Q: What is the target, and where does the binder sit?

A: It is a carrier domain-containing protein from Lewinellaceae, possibly just one domain of it. A 79-residue minibinder covers a largely hydrophobic patch of helices and loops, with acidic residues at its edge. The structures and the effect of every replacement are computed, not measured.

Q: The target sequence is: MEERILTFIKNDLLDDGQLDLTPEDDVLTTGLVSSLAVFRLIDFLEQTFRVRIPAEEMTIENFISVAAMSNYVRSRQTEQQV

The starting binder is: SVEEARELARQIRELIESYARRASSGRSREIVRELRALLAKYENGPAEEIRRAFGRFIDERIPDPGDLLAILLRFILNQ

Modelled complex:
């Protein structure tokens, strides 16, 4: 999951496939991913991993890094299957 | 400048509408309504007035520093 998210960020949002980005890197408060690109990233997560991300769960804790996003998406996948 | 103000308003509108697609609670829907009204009021004005109005809105209506909408909107305002 993390690798697919990392690949999307590098190639589709930043157009820099050689960027040294790790799952732990802060992509929000650094400004690495622009504000409008964050919503394209959320669309990618919803479509690729078949989850819905409601506005009230759009928090820094859930989206600060690829690792955080992966943990959040897995939790949503478990809940939405019930 | 006029160019700066129009680009700022365009970015804020796009952010609001992206957030609106995910607004499912009474609170988030109210925030969307308020943001749309504020944009309609200021979108044809100077960029500095736009920044001041939206900065004040965040401080008053989205005070949680962990709220992603507040974080993203501040990045747009500070460009």
């Amino acid at each position: 999951m993390e690798e697919r998210i990392l690949t999307f960020i590098k190639n589709d949002l930043l157009d820099d496939g050689q960027l040294d980005l790790t799952p732990e890197d802060d992509v929000l408060t650094t400004g690495l991913v622009s504000s409008l690109a964050v919503f394209r990233l959320i669309d990618f997560l919803e479509q690729t991993f078949r989850v819905r991300i409601p506005a009230e769960e759009m928090t820094i804790e859930n989206f600060i890094s690829v690792a955080a996003m992966s943990n959040y998406v897995r939790s949503r996948q478990t809940e939405q299957q019930v | 400048s006029v160019e700066e103000a129009r680009e700022l308003a365009r970015q804020i509108r796009e952010l609001i509408e992206s957030y609106a697609r995910r607004a499912s609670s009474g609170r988030s829907r109210e925030i969307v309504r308020e943001l749309r009204a504020l944009l309609a009021k200021y979108e044809n004005g100077p960029a500095e007035e736009i920044r001041r109005a939206f900065g004040r809105f965040i401080d008053e209506r989205i005070p949680d520093p962990g709220d992603l909408l507040a974080i993203l909107l501040r990045f747009i305002l500070n460009q």

How do they meet?

A: The binder's helix 1 lies against target L36, F39, I42, A55 and M58. Helix 4 meets target L28, T29, G31, S35, V38, F39 and the stretch from M58 to F63. Each step is compared with the reference, the best design so far.

Q: What does R22→M do in helix 1?

A: The prediction is about level. Arginine forms salt bridges with target D43 and E46 and lies against I42, A55 and M58. Methionine gives up the bridges, keeps that packing and adds F39 and I53. Extra hydrophobic contact may offset the lost charge pairing. R22 stays.

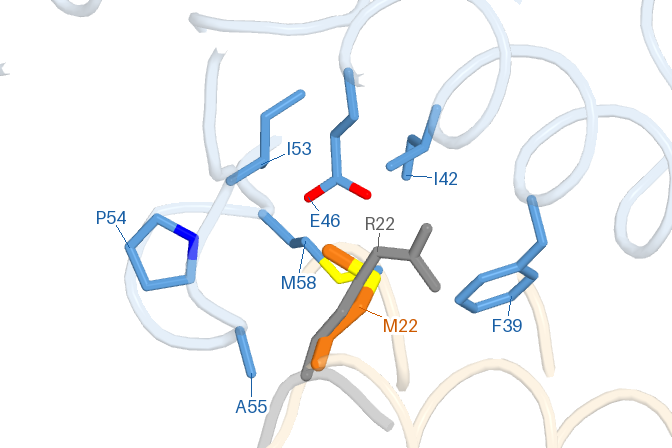
R22→M near target F39, I42, E46 and M58, with the old side chain gray, the new one orange and target residues blue. The close-ups each come from a single predicted structure, whose polar contacts are dashed; the text counts only contacts that most of the models share.

Q: What about I71→F in helix 4?

A: This is expected to be a stronger binder. Isoleucine touches only target I60, while phenylalanine also reaches L28 and T29, although binder F75 loses touch with T29. The larger ring probably fills this patch better. The design becomes the reference.

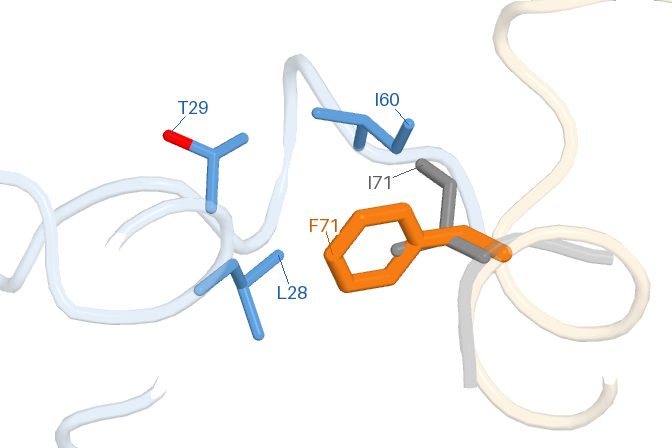
I71→F with target L28, T29 and I60.

Q: And R22→Y in helix 1?

A: It comes out ahead in the prediction and is carried forward. Tyrosine rests against target F39, I42, E46 and M58, without arginine's salt bridges or, in this model, its contacts with A55. Since methionine only draws level, the gain may come from a broad ring suiting this surface.

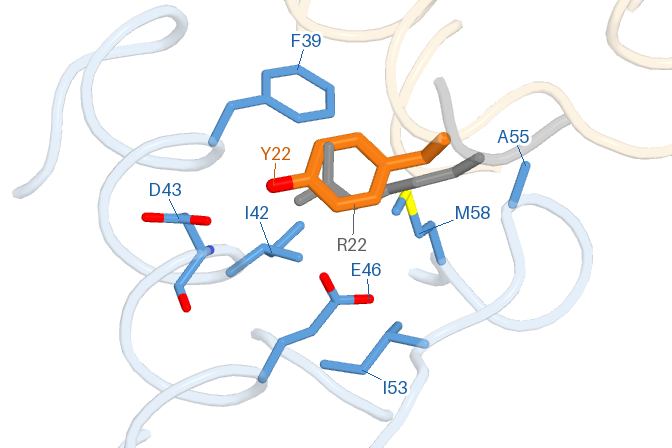
R22→Y with target F39, I42, D43, E46 and M58.

Q: How does Y19→L fare, one helical turn away?

A: A much weaker binder is expected. Tyrosine lies against target F39, A55 and M58, whereas leucine only grazes the first two. It is hydrophobic but apparently too short to span the gap. Y19 is kept.

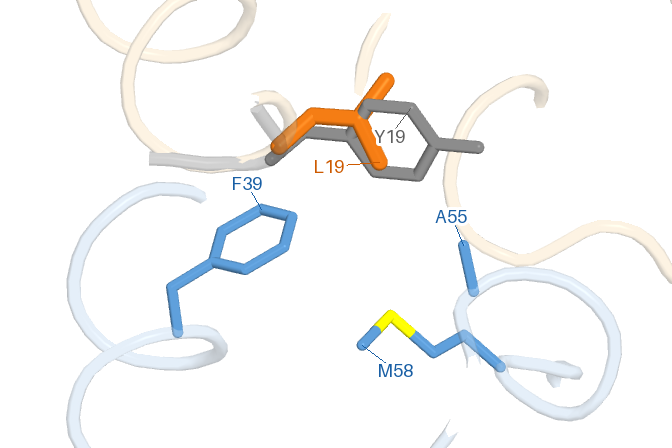
Y19→L with target F39, A55 and M58.

Q: What happens with L72→V in helix 4?

A: The design falls behind in the prediction. Leucine contacts target S35, V38 and F39, and its backbone hydrogen-bonds to S35. Valine loses V38 and that bond. Binder Y19, L68 and I76 also lose contact with target M58, L28 and S35, respectively, suggesting that the shorter side chain loosens the wider fit. L72 remains.

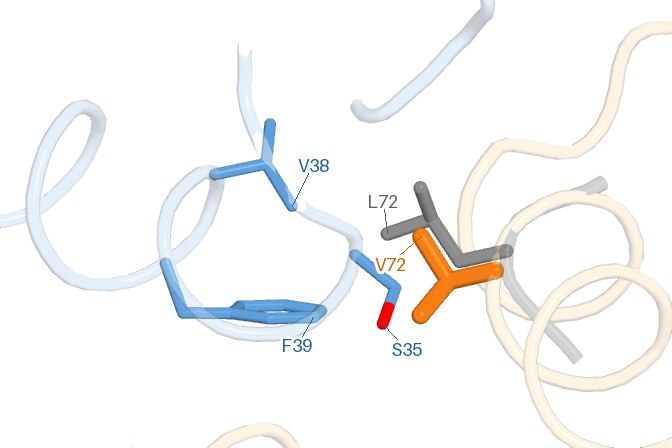
L72→V with target S35, V38 and F39.

Q: What does E14→R do in helix 1?

A: Predicted binding hardly moves. Both side chains lean on target L36, probably through their carbon stems, which would explain the indifference to charge. Binder R21 gains a salt bridge with target D43, with no net benefit. The reference stands.

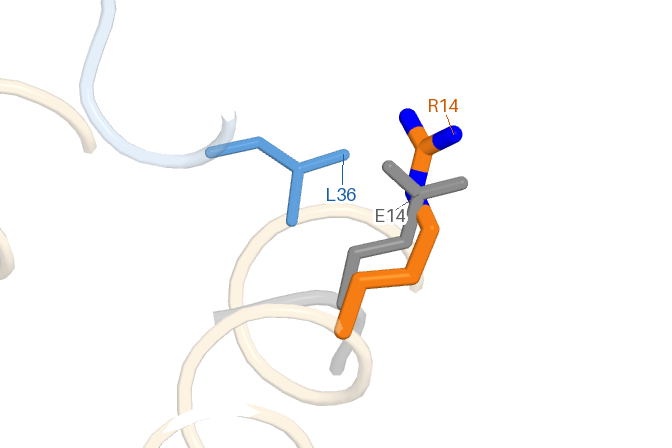
E14→R with target L36.

Q: And S28→M in the binder's helix 2?

A: It is expected to be a weaker binder, so serine stays. Serine just brushes target A55 and E56. Methionine presses against both, while binder Y19 loses target M58. Added bulk may disturb the seating here, but the contacts do not settle the cause.

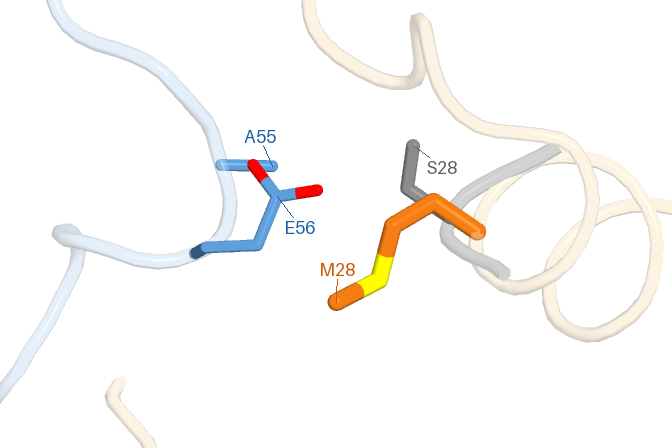
Binder S28→M with target A55 and E56.

Q: What about S24→D in the loop after helix 1?

A: The two designs are about even in the prediction. Serine scarcely reaches target R52. Aspartate forms a salt bridge with it but also sits near the negative charge of target E56, so attraction and repulsion may cancel. The replacement is not kept.

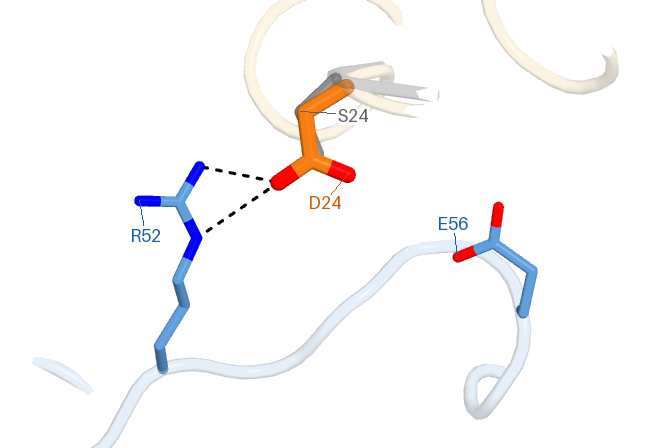
S24→D with target R52 and E56.

Q: How does I76→M fare in helix 4?

A: The prediction puts it ahead, making it the new reference. Contact shifts from target S35 to L36, plausibly a better partner for a flexible, nonpolar side chain. Binder Y19 loses target M58 here too, so that loss alone need not be harmful.

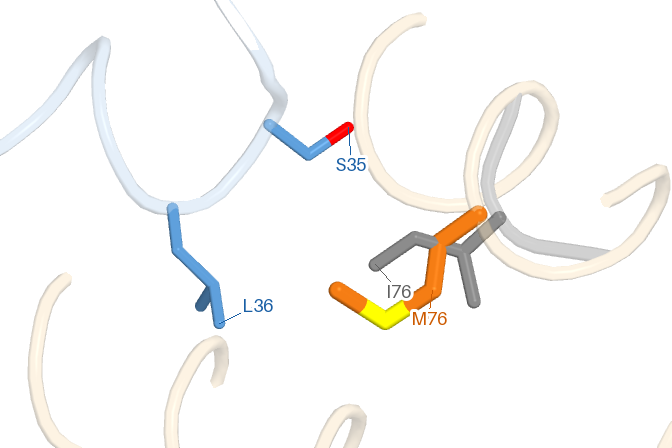
I76→M with target S35 and L36.

Q: What does D67→P do in the loop before helix 4?

A: It comes out behind in the prediction and is dropped. Aspartate lightly touches target M58 and I60, and proline only M58, which explains little. Proline may constrain the loop, whose neighbors G66 and L68 make backbone hydrogen bonds to target I60 and M58.

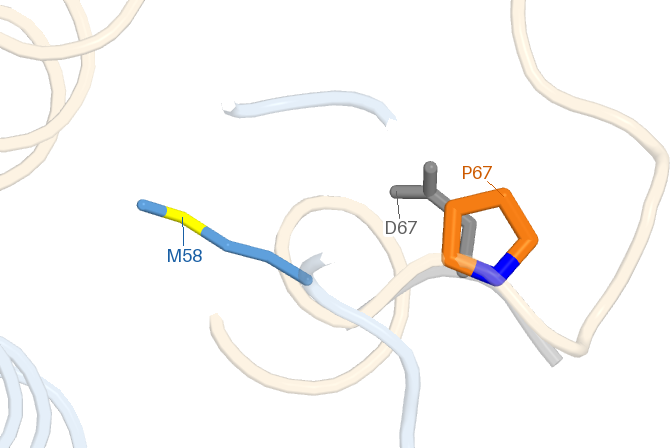
D67→P with target M58.

Q: And M76→W in helix 4?

A: This is expected to be a far weaker binder. Tryptophan gives up methionine's contact with target L36 and only skims S35, and binder L72 loses its backbone hydrogen bond to S35. The bulky, rigid ring probably cannot settle here. M76 is retained.

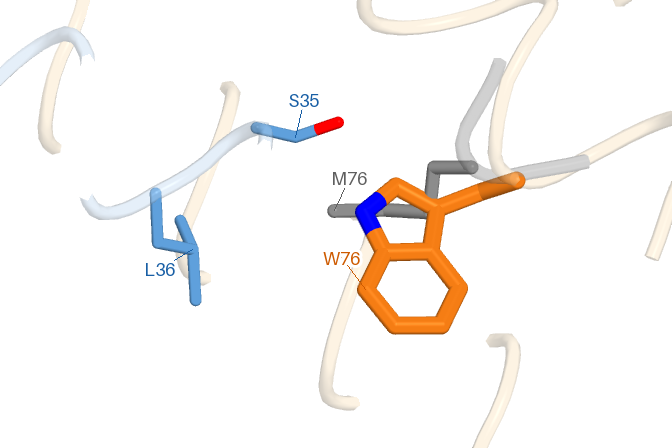
M76→W with target S35 and L36.

Q: What about R56→K in the binder's helix 3?

A: The prediction is essentially unchanged, as fits a position where neither side chain makes steady contact with the target. Arginine stays.

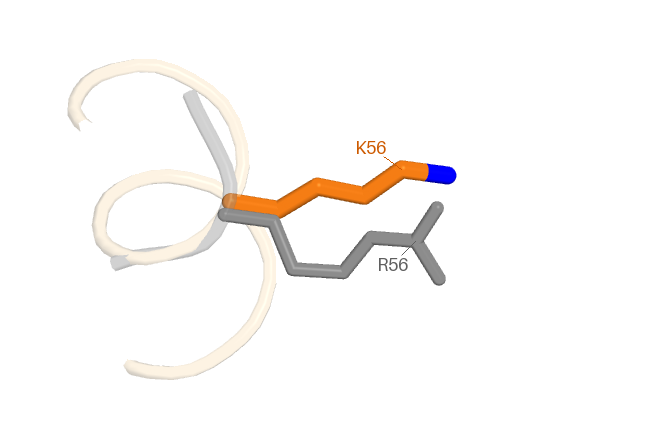
Binder R56→K, with no target residue close enough to be drawn.

Q: What happens with F75→K in helix 4?

A: Predicted strength is much the same. Phenylalanine rests on target G31, while lysine instead hydrogen-bonds to the backbone of target L28. One modest interaction seems to substitute for another. The reference keeps F75.

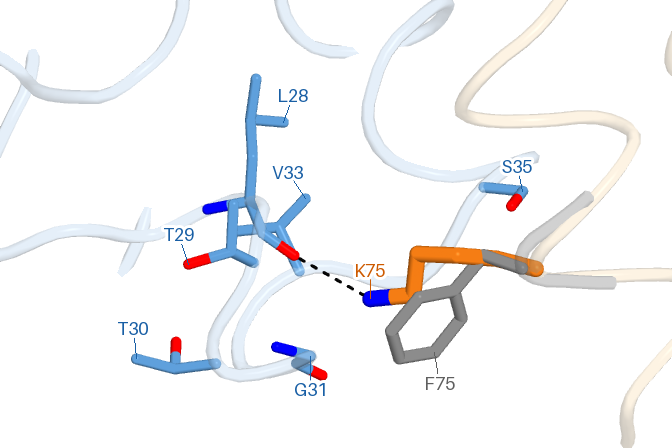
F75→K with target L28, T29 and G31.

Q: How does D67→N fare in the loop?

A: It roughly ties in the prediction and is not adopted. Asparagine grazes target M58 and I60 just as aspartate does. The charge thus seems dispensable, which suggests that proline's predicted penalty comes from its effect on the backbone.

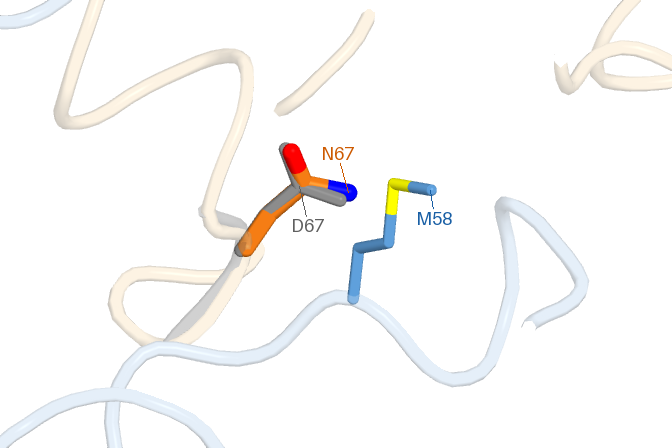
D67→N with target M58.

Q: And L15→I in helix 1?

A: No clear change in binding is expected. Leucine meets target S35, L36 and F39. Isoleucine keeps only L36, but binder Y19 regains target M58, which may compensate. L15 stays.

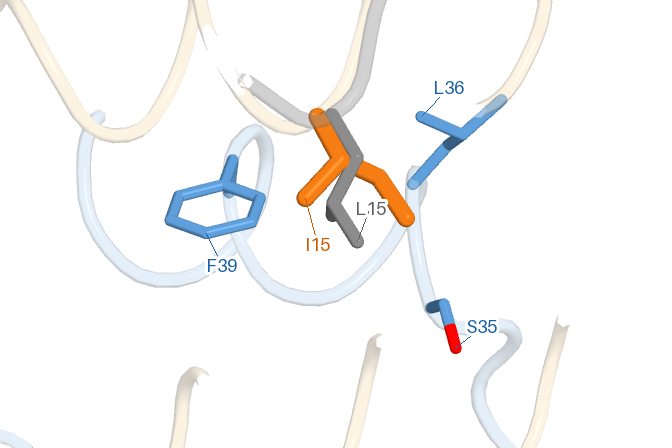
L15→I with target S35, L36 and F39.

Q: What does S18→I do in helix 1?

A: A weaker binder is predicted, and serine is kept. Both residues contact target F39, so isoleucine adds no partner, while binder L15 loses target S35. The branched side chain may crowd F39 and shift the helix.

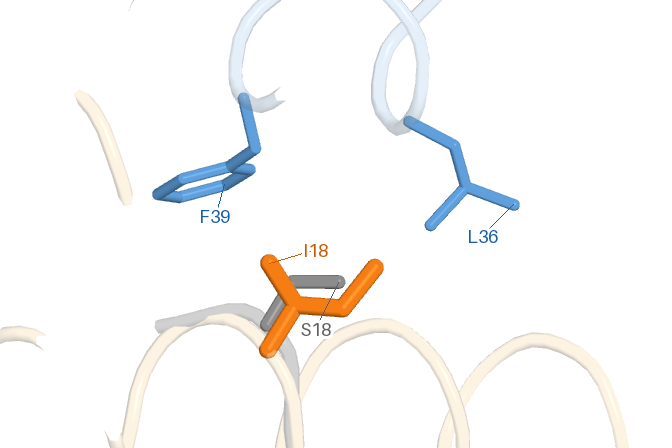
S18→I with target L36 and F39.

Q: Which design is best overall?

A: The one combining R22→Y, I71→F and I76→M. It comes out far ahead of the start in the prediction, with a confidently modelled interface in which the backbone of Y22 does hydrogen-bond to target A55.

Its sequence is: SVEEARELARQIRELIESYARYASSGRSREIVRELRALLAKYENGPAEEIRRAFGRFIDERIPDPGDLLAFLLRFMLNQ

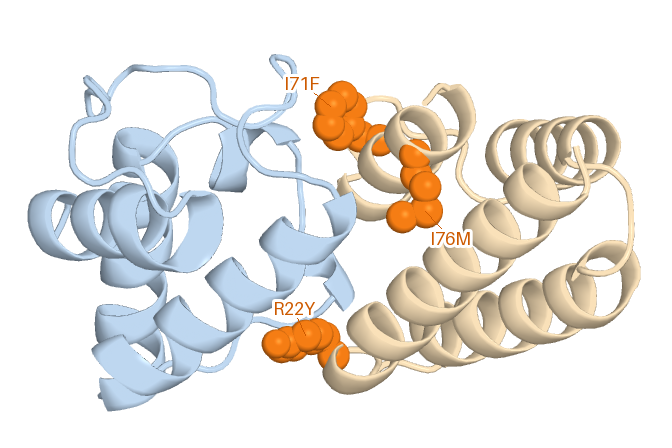
The final complex, with the target pale blue, the binder pale orange and the side chains that differ from the start as orange spheres.

Q: What does this target want from a binder?

A: The predictions favor well-fitted hydrophobic packing over added charge pairs. On binder helix 1, they favor tyrosines at 19 and 22 against the target surface around F39, A55 and M58, with a small residue at 18. On helix 4, they favor phenylalanine at 71 for target L28, T29 and I60, leucine at 72 for S35, V38 and F39, and flexible methionine at 76 for L36. Binder G66 and L68 supply backbone hydrogen bonds throughout, and L68 adds packing, though neither is varied.

Binder positions 14, 15, 24, 56 and 75 tolerate the replacements tried. The predictions argue against shortening 19 or 72, adding bulk at 18 or 28, and placing tryptophan at 76 or proline at 67.